Mutating a minibinder against a YmaF family protein

A tryptophan just past the end of a strand is the most distinctive residue of this site on a YmaF family protein from Bacillales. Every structure and binding outcome here was computed, and none was measured.

Target sequence: MKQPVIGILYHADPPTSGEPRNEDHTHELYLIEWDGRPPHVHDFAGITSFDAGHRHRYAGTTGPAPSGVPHTHDYYTVTTLNQGHTHVLQGRTGPAVPLPGGGHYHLFAGVSTVNGRPPHTHHYRGRTGHAHP

Starting 83-residue binder: LIRIAREEISAARNRATLTLFAKDGRVVRRVLRVYRLSGSRRRPLTIASVRAEADDYGNLIIDFRFADGSRYLVPIPLRELFQ

Modelled complex:
Amino acid sequence: MKQPVIGILYHADPPTSGEPRNEDHTHELYLIEWDGRPPHVHDFAGITSFDAGHRHRYAGTTGPAPSGVPHTHDYYTVTTLNQGHTHVLQGRTGPAVPLPGGGHYHLFAGVSTVNGRPPHTHHYRGRTGHAHP
Amino acid sequence: LIRIAREEISAARNRATLTLFAKDGRVVRRVLRVYRLSGSRRRPLTIASVRAEADDYGNLIIDFRFADGSRYLVPIPLRELFQ
Repeated sequence: MKQPVIGILYHADPPTSGEPRNEDHTHELYLIEWDGRPPHVHDFAGITSFDAGHRHRYAGTTGPAPSGVPHTHDYYTVTTLNQGHTHVLQGRTGPAVPLPGGGHYHLFAGVSTVNGRPPHTHHYRGRTGHAHP
Repeated sequence: LIRIAREEISAARNRATLTLFAKDGRVVRRVLRVYRLSGSRRRPLTIASVRAEADDYGNLIIDFRFADGSRYLVPIPLRELFQ
């Protein structure tokens, strides 16, 4: 069984410090072994829950992921401006869900950033469109 | 979204050093140390070559080739790198 490969990301500043200190560590990243296929993305769009008297629309494209292996996608988008504000929607999709006849999609769900007056959030959920390069 | 004007990346042993120049004038520098896990142990992987490119979706894609012949990708959200 192939052992995982990780990266440890450091916020090393200034560059003249030599080795980064452990206390500057932000998080671990799992690296994805390349199978030679181009990475792919998915488009997504939707409407948030009704909260604080309104909804927002959103649209975006996921971050890339390797093709042909189990994977998820990061996503980040900013909603439409409604009631004088926007929200950020960010997170990671669920795993690939195969479609009959080929291709796949991903489910996503989450809670937006806090914004607006009064401060509030919205819930969102949906599925992505088809994979594309 | 953060737009990148230039990416610089270099490697020594298991360490990649990344400098990103945003179009809005911000500059960040980050280090990524890479390991293969074996149970609780971390074994440094020697980087043979590395490239980085920002995509159109707000990620940096880092493409590692290791001395053992393996190749790995990591997408990192640019927002994470610039915070």

In the starting model, binder strand 3 paired with the target backbone from P4 to Y10. Binder strand 7 paired with target I32 and that tryptophan, W34. All mutations below were in the binder, each variant being made from the best design so far.

1. The S49->A variant was predicted to bind much more strongly than the starting design, and was kept. Neither side chain made a steady target contact from strand 5. Elsewhere, binder V31 reached target P14, and binder Y57 reached target H132 and P133. Any effect was presumably indirect, since local contacts did not explain it.

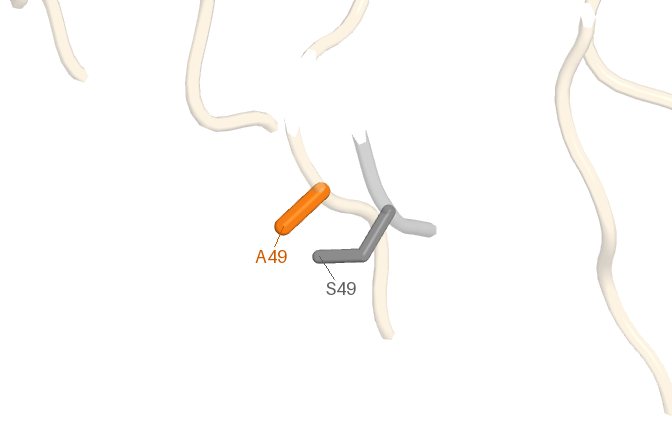
S49->A, with the old side chain gray and the new one orange; target residues, blue in close-ups, are too distant to appear. Here and below, any dashes link polar atoms that lie close in one sampled model; the text follows the consensus of the predictions, so the two can differ.

2. The thing to know about Y72->L is that it greatly weakened the predicted interaction. On strand 7, the tyrosine had lain against target V5, L31, I32 and E33, whereas the variant could not be placed reliably. Leucine is hydrophobic too, but probably could not cover that patch as a broad ring did.

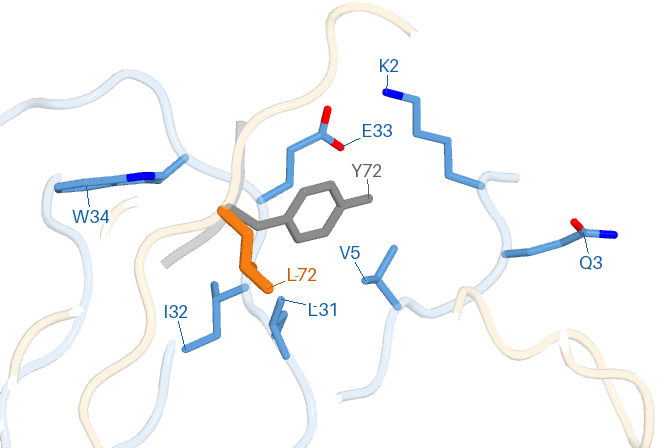
Y72->L laid onto the earlier pose, near target V5, L31, I32 and E33.

3. Predicted affinity for N59->T fell far below that of the best design so far. The strand 6 asparagine had rested on target P64, and no trustworthy complex emerged with threonine. A short side chain that branches next to the backbone may have fitted poorly against the proline.

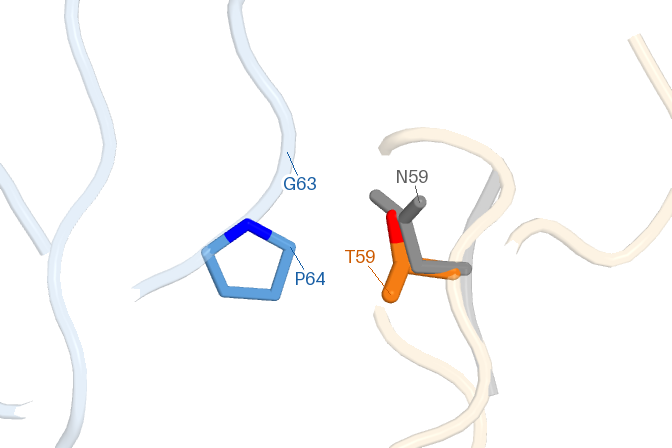
N59->T laid onto the earlier pose, beside target G63 and P64.

4. R71->Y + V74->M + E80->N was strongly unfavorable for modelled binding. On strand 7, R71 had paired with target W34, and V74 had touched target L29 and L31. In helix 1, E80 had hydrogen-bonded to target H11 and H27. The new binding mode was uncertain, and no single mutation could be blamed.

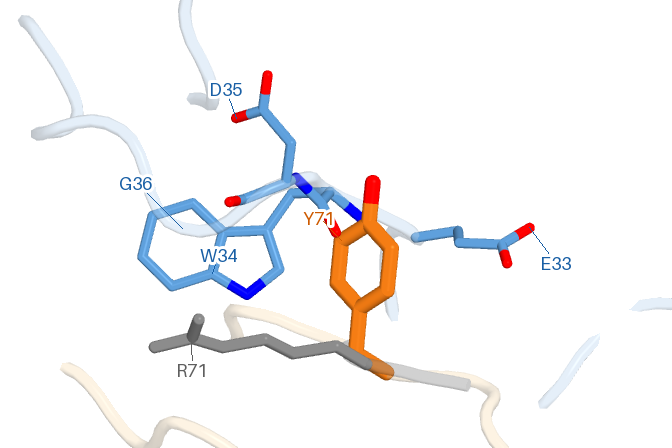
R71->Y laid onto the earlier pose, near target E33, W34 and G36.

5. V31->R + L73->I brought a large predicted loss in complex formation. Binder V31 had paired with target Y10 and touched P14, while binder L73 had paired with target I32 and leaned on W34 and P66. Added charge on strand 3 or altered branching on strand 7 may have hurt, but there was no dependable model to check.

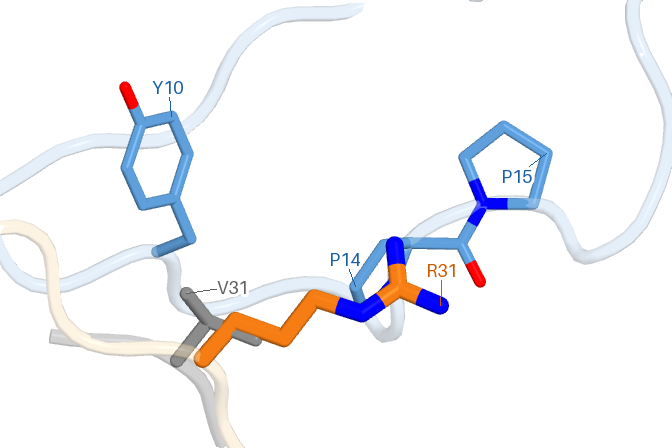
V31->R laid onto the earlier pose, near target Y10, P14 and P15.

6. The R30->F + R42->K + S70->D variant was computed to be a much weaker binder. On strand 3, F30 traded a hydrogen bond to the target H11 backbone for contact with target L9. On strand 4, K42 lost the arginine's salt bridge to target E28. On strand 7, D70 gained one to target K2 but sat near target E33, where repulsion may have offset the benefit.

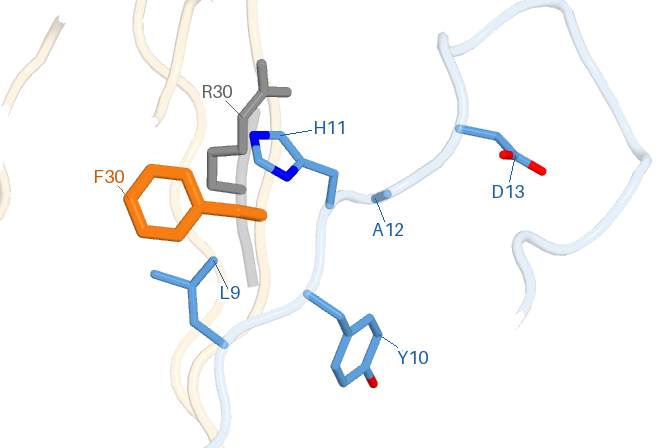
R30->F with target L9, Y10, H11 and A12.

7. R29->L + R33->W + F66->Y sharply weakened the modelled interaction and left the binder's placement unclear. On strand 3, R29 had only grazed target D13, but R33 had paired with target I8 and lain against Y10. On strand 6, F66 had contacted target V5 and L31. The bulky indole, or a hydroxyl on that greasy patch, could have been responsible.

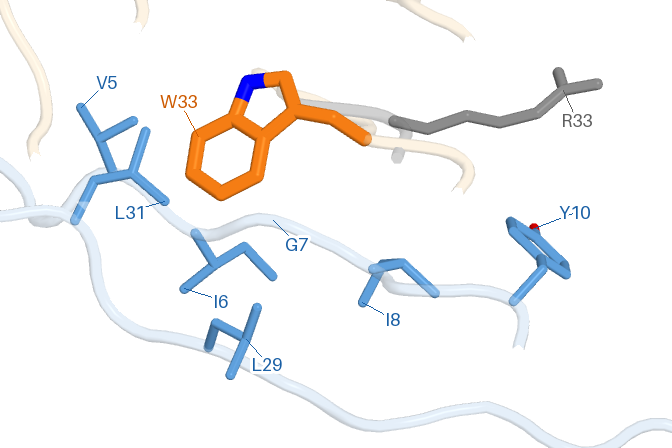
R33->W laid onto the earlier pose, near target I8, Y10, L29 and L31.

8. Expected affinity declined steeply with L37->F + R42->H. The strand 3 leucine had fitted against target P4 and I6, and the arginine had touched target I8 and formed the E28 salt bridge. A shorter, mostly neutral histidine would struggle to keep that bridge, though no reliable pose was available to confirm this.

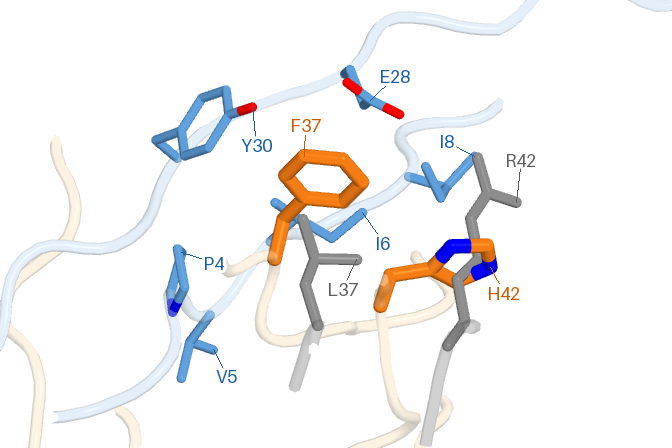
L37->F + R42->H laid onto the earlier pose, near target P4, I6, I8 and E28.

9. R36->Y + R71->H + Y72->K was highly unfavorable for predicted binding, and gave no convincing complex. Binder R36, on strand 3, had hydrogen-bonded to the target Q3 backbone, and binder R71 had rested on target W34. Replacing the Y72 ring with a charge beside target V5 and L31 was a plausible cause, given variant 2, but was not isolated.

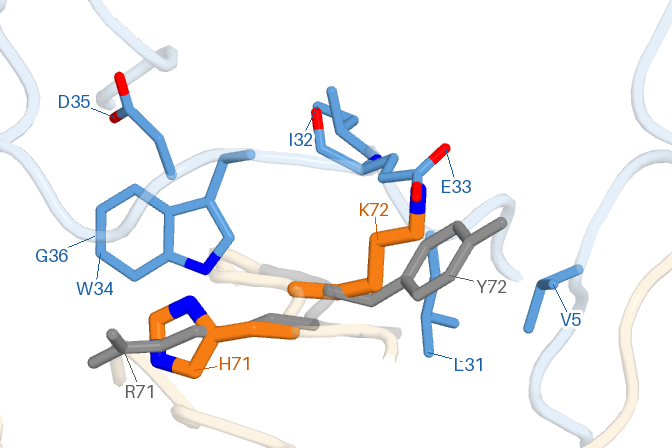
Y72->K + R71->H laid onto the earlier pose, near target V5, L31 and W34.

10. For L73->E, the computed consequence was a large loss of binding. The leucine had sat against target W34 and P66 while its backbone paired with target I32. The variant had no well-defined pose, probably because a carboxylate is costly to bury against nonpolar rings.

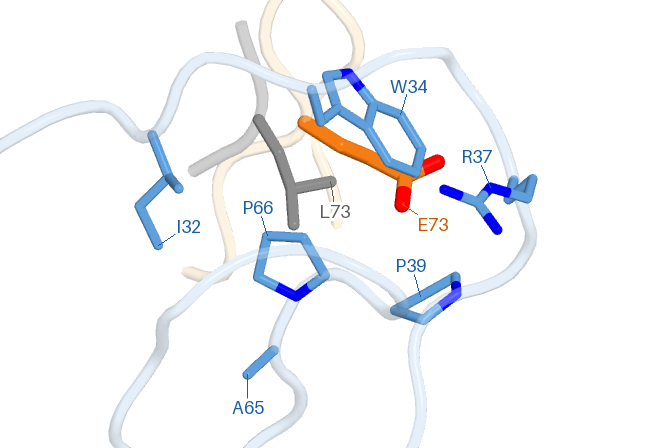
L73->E laid onto the earlier pose, near target I32, W34 and P66.

11. The N59->Y + F64->L variant was predicted to bind far more strongly, and became the best design so far. Y59 kept the contact with target P64, extended onto G63 and hydrogen-bonded to D74, which also gained a salt bridge from binder R79. Farther along strand 6, L64 only skimmed target L31, which the phenylalanine had pressed against. Tyrosine's reach and hydroxyl looked the likelier help, although neither mutation was tried alone.

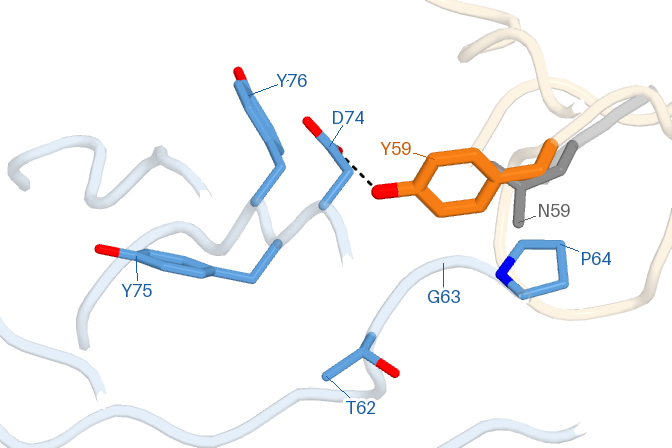
N59->Y with target G63, P64 and D74.

12. V31->Y + L32->I + P75->V strengthened the predicted interaction, and all three were carried forward. On strand 3, Y31 spread from target A12 onto H11 and D13, while position 32 switched from target G7 and L9 to L29. On strand 7, V75 still touched target P64 and added packing and a backbone hydrogen bond with target Y30. Valine has the backbone NH that proline lacks, which may have extended the pairing, though the credit could not be divided.

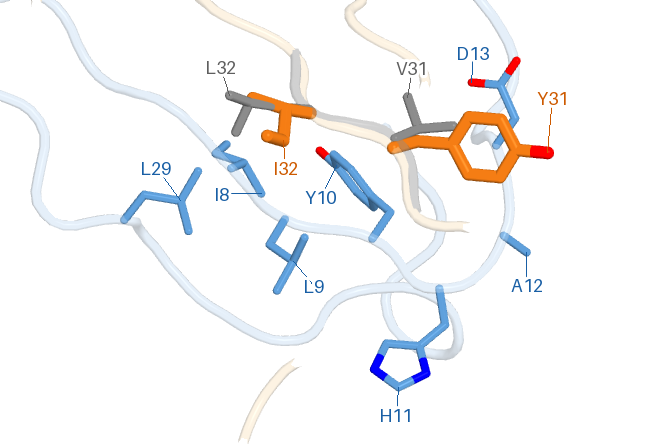
V31->Y + L32->I with target Y10, H11, A12, D13 and L29.

13. Modelled affinity dropped a long way with L37->W + L73->S. Position 37 left target P4 and I6 for Y30, L31 and P70, suggesting that the larger ring did not fit the original spot. S73 lost the leucine's pairing with target I32 and its contacts with W34, A65 and P66. Binder V75 also let go of target Y30.

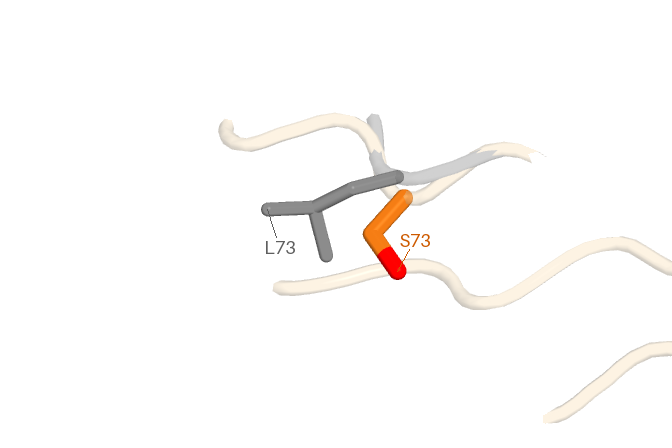
L73->S with the old binder laid onto the new pose and no target residue close enough to draw.

14. V75->Y was very unfavorable for predicted binding. Like valine, the tyrosine touched target Y30 and P64, and it added a hydrogen bond to target R92. However, the backbone bond to Y30 disappeared, suggesting that strand pairing was worth more here than the added contact.

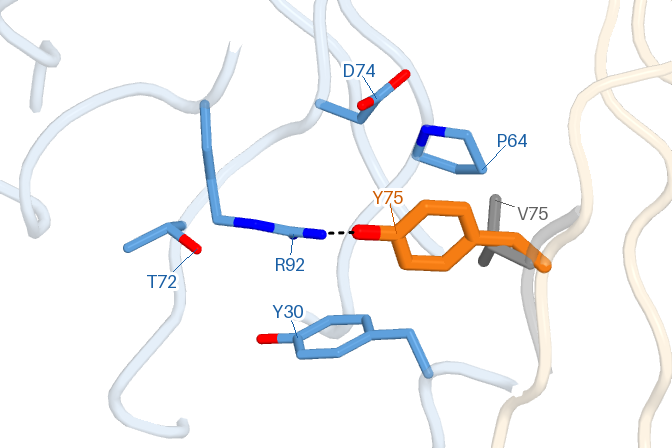
V75->Y with target Y30, P64 and R92.

15. R29->L + F66->N + R79->S meant a large computed loss in complex formation. Position 29 merely brushed target H11 either way. N66 gave up the ring's contact with target V5, and S79, in helix 1, lost both the salt bridge to target D74 and contact with Y76. Those two shorter polar side chains were the likelier causes.

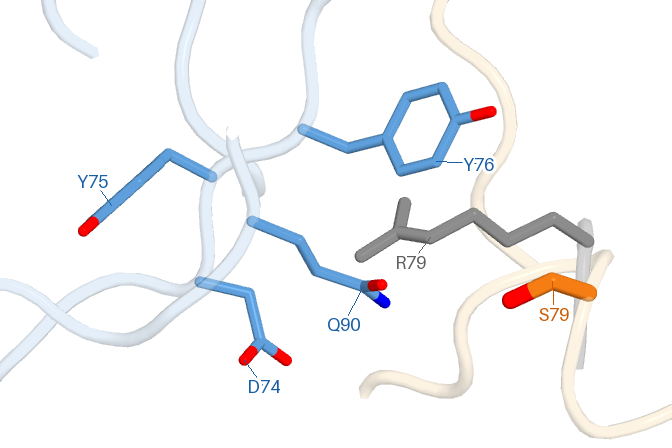
R79->S with target D74, Y75, Y76 and Q90.

16. The Y57->R variant was about level with the best design so far in predicted binding, and was not kept. Both side chains lay against target V41 and T61 from a binder loop, so arginine's long stem apparently stood in for the ring. Its extra hydrogen bond to the target P133 backbone brought no clear benefit.

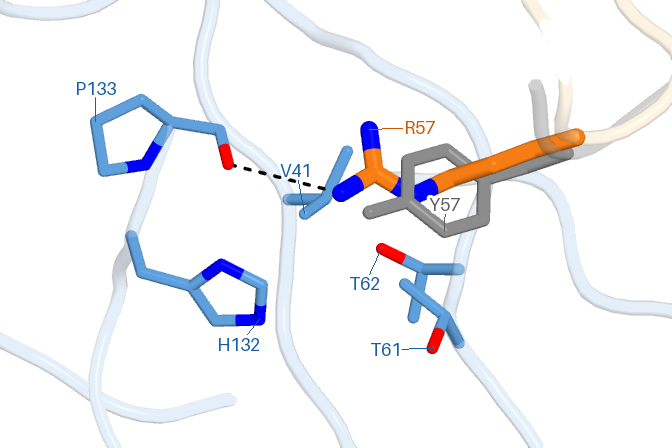
Y57->R with target V41, T61 and P133.

17. R15->F + Y31->V + R33->F weakened the predicted interaction, and the pose changed. On strand 2, position 15 exchanged a salt bridge to target D13 for contact with target P38 and P39. Binder positions 31 and 33 paired with target I32 and Y30 instead of Y10 and I8. The more hydrophobic strand 3 may have preferred the segment that strand 7 had occupied.

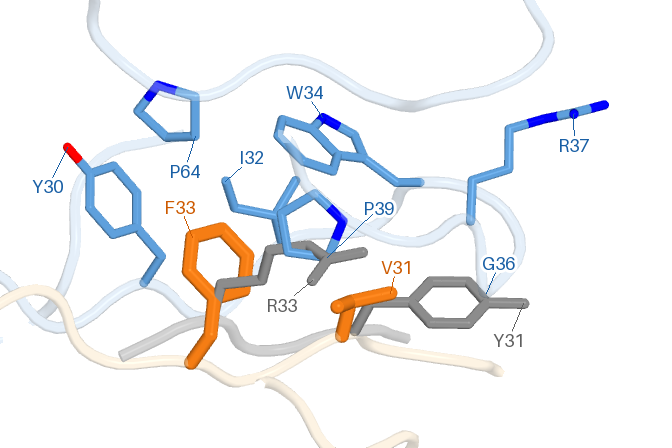
R33->F + Y31->V with the old binder laid onto the new pose, near target Y30, I32, W34 and P39.

The best design overall was variant 12, carrying V31->Y + L32->I + S49->A + N59->Y + F64->L + P75->V. It was predicted to bind far better than the start, with a confidently modelled interface.

Final sequence: LIRIAREEISAARNRATLTLFAKDGRVVRRYIRVYRLSGSRRRPLTIAAVRAEADDYGYLIIDLRFADGSRYLVVIPLRELFQ

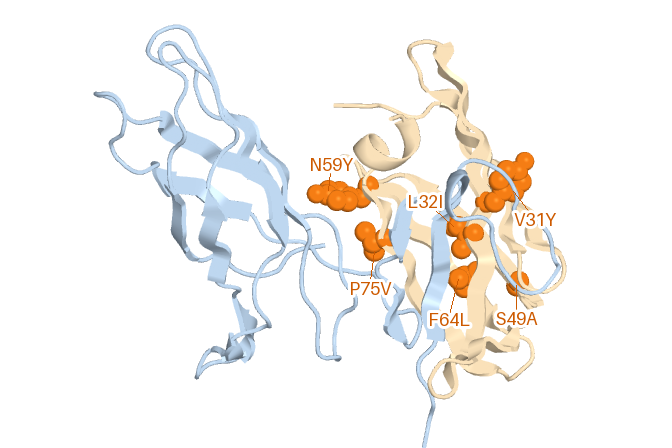
The final complex, with the target pale blue, the binder pale orange and side chains that differ from the start as orange spheres.

The predictions favored two paired binder strands, one following target P4 to Y10 and the other target Y30 to W34. Single mutations gave the clearest preferences on strand 7: tyrosine at 72 over target V5 and L31, hydrophobic leucine at 73 against target W34 and P66, and compact valine at 75, paired with target Y30. Alanine was favored at binder position 49 for unclear reasons, while 57 accepted tyrosine or arginine.

With less certainty, because the mutations came in groups, the models favored binder tyrosines at 59 and 31, reaching target D74 and H11 to D13 respectively. They also favored keeping binder L37 and F66 on the hydrophobic start of the target chain, and binder R15 and R79 opposite the target's aspartates. They disfavored leucine at binder position 72, a negative charge at 73, threonine at 59, and bulky replacements that gained side-chain contacts at the expense of the existing backbone pairing.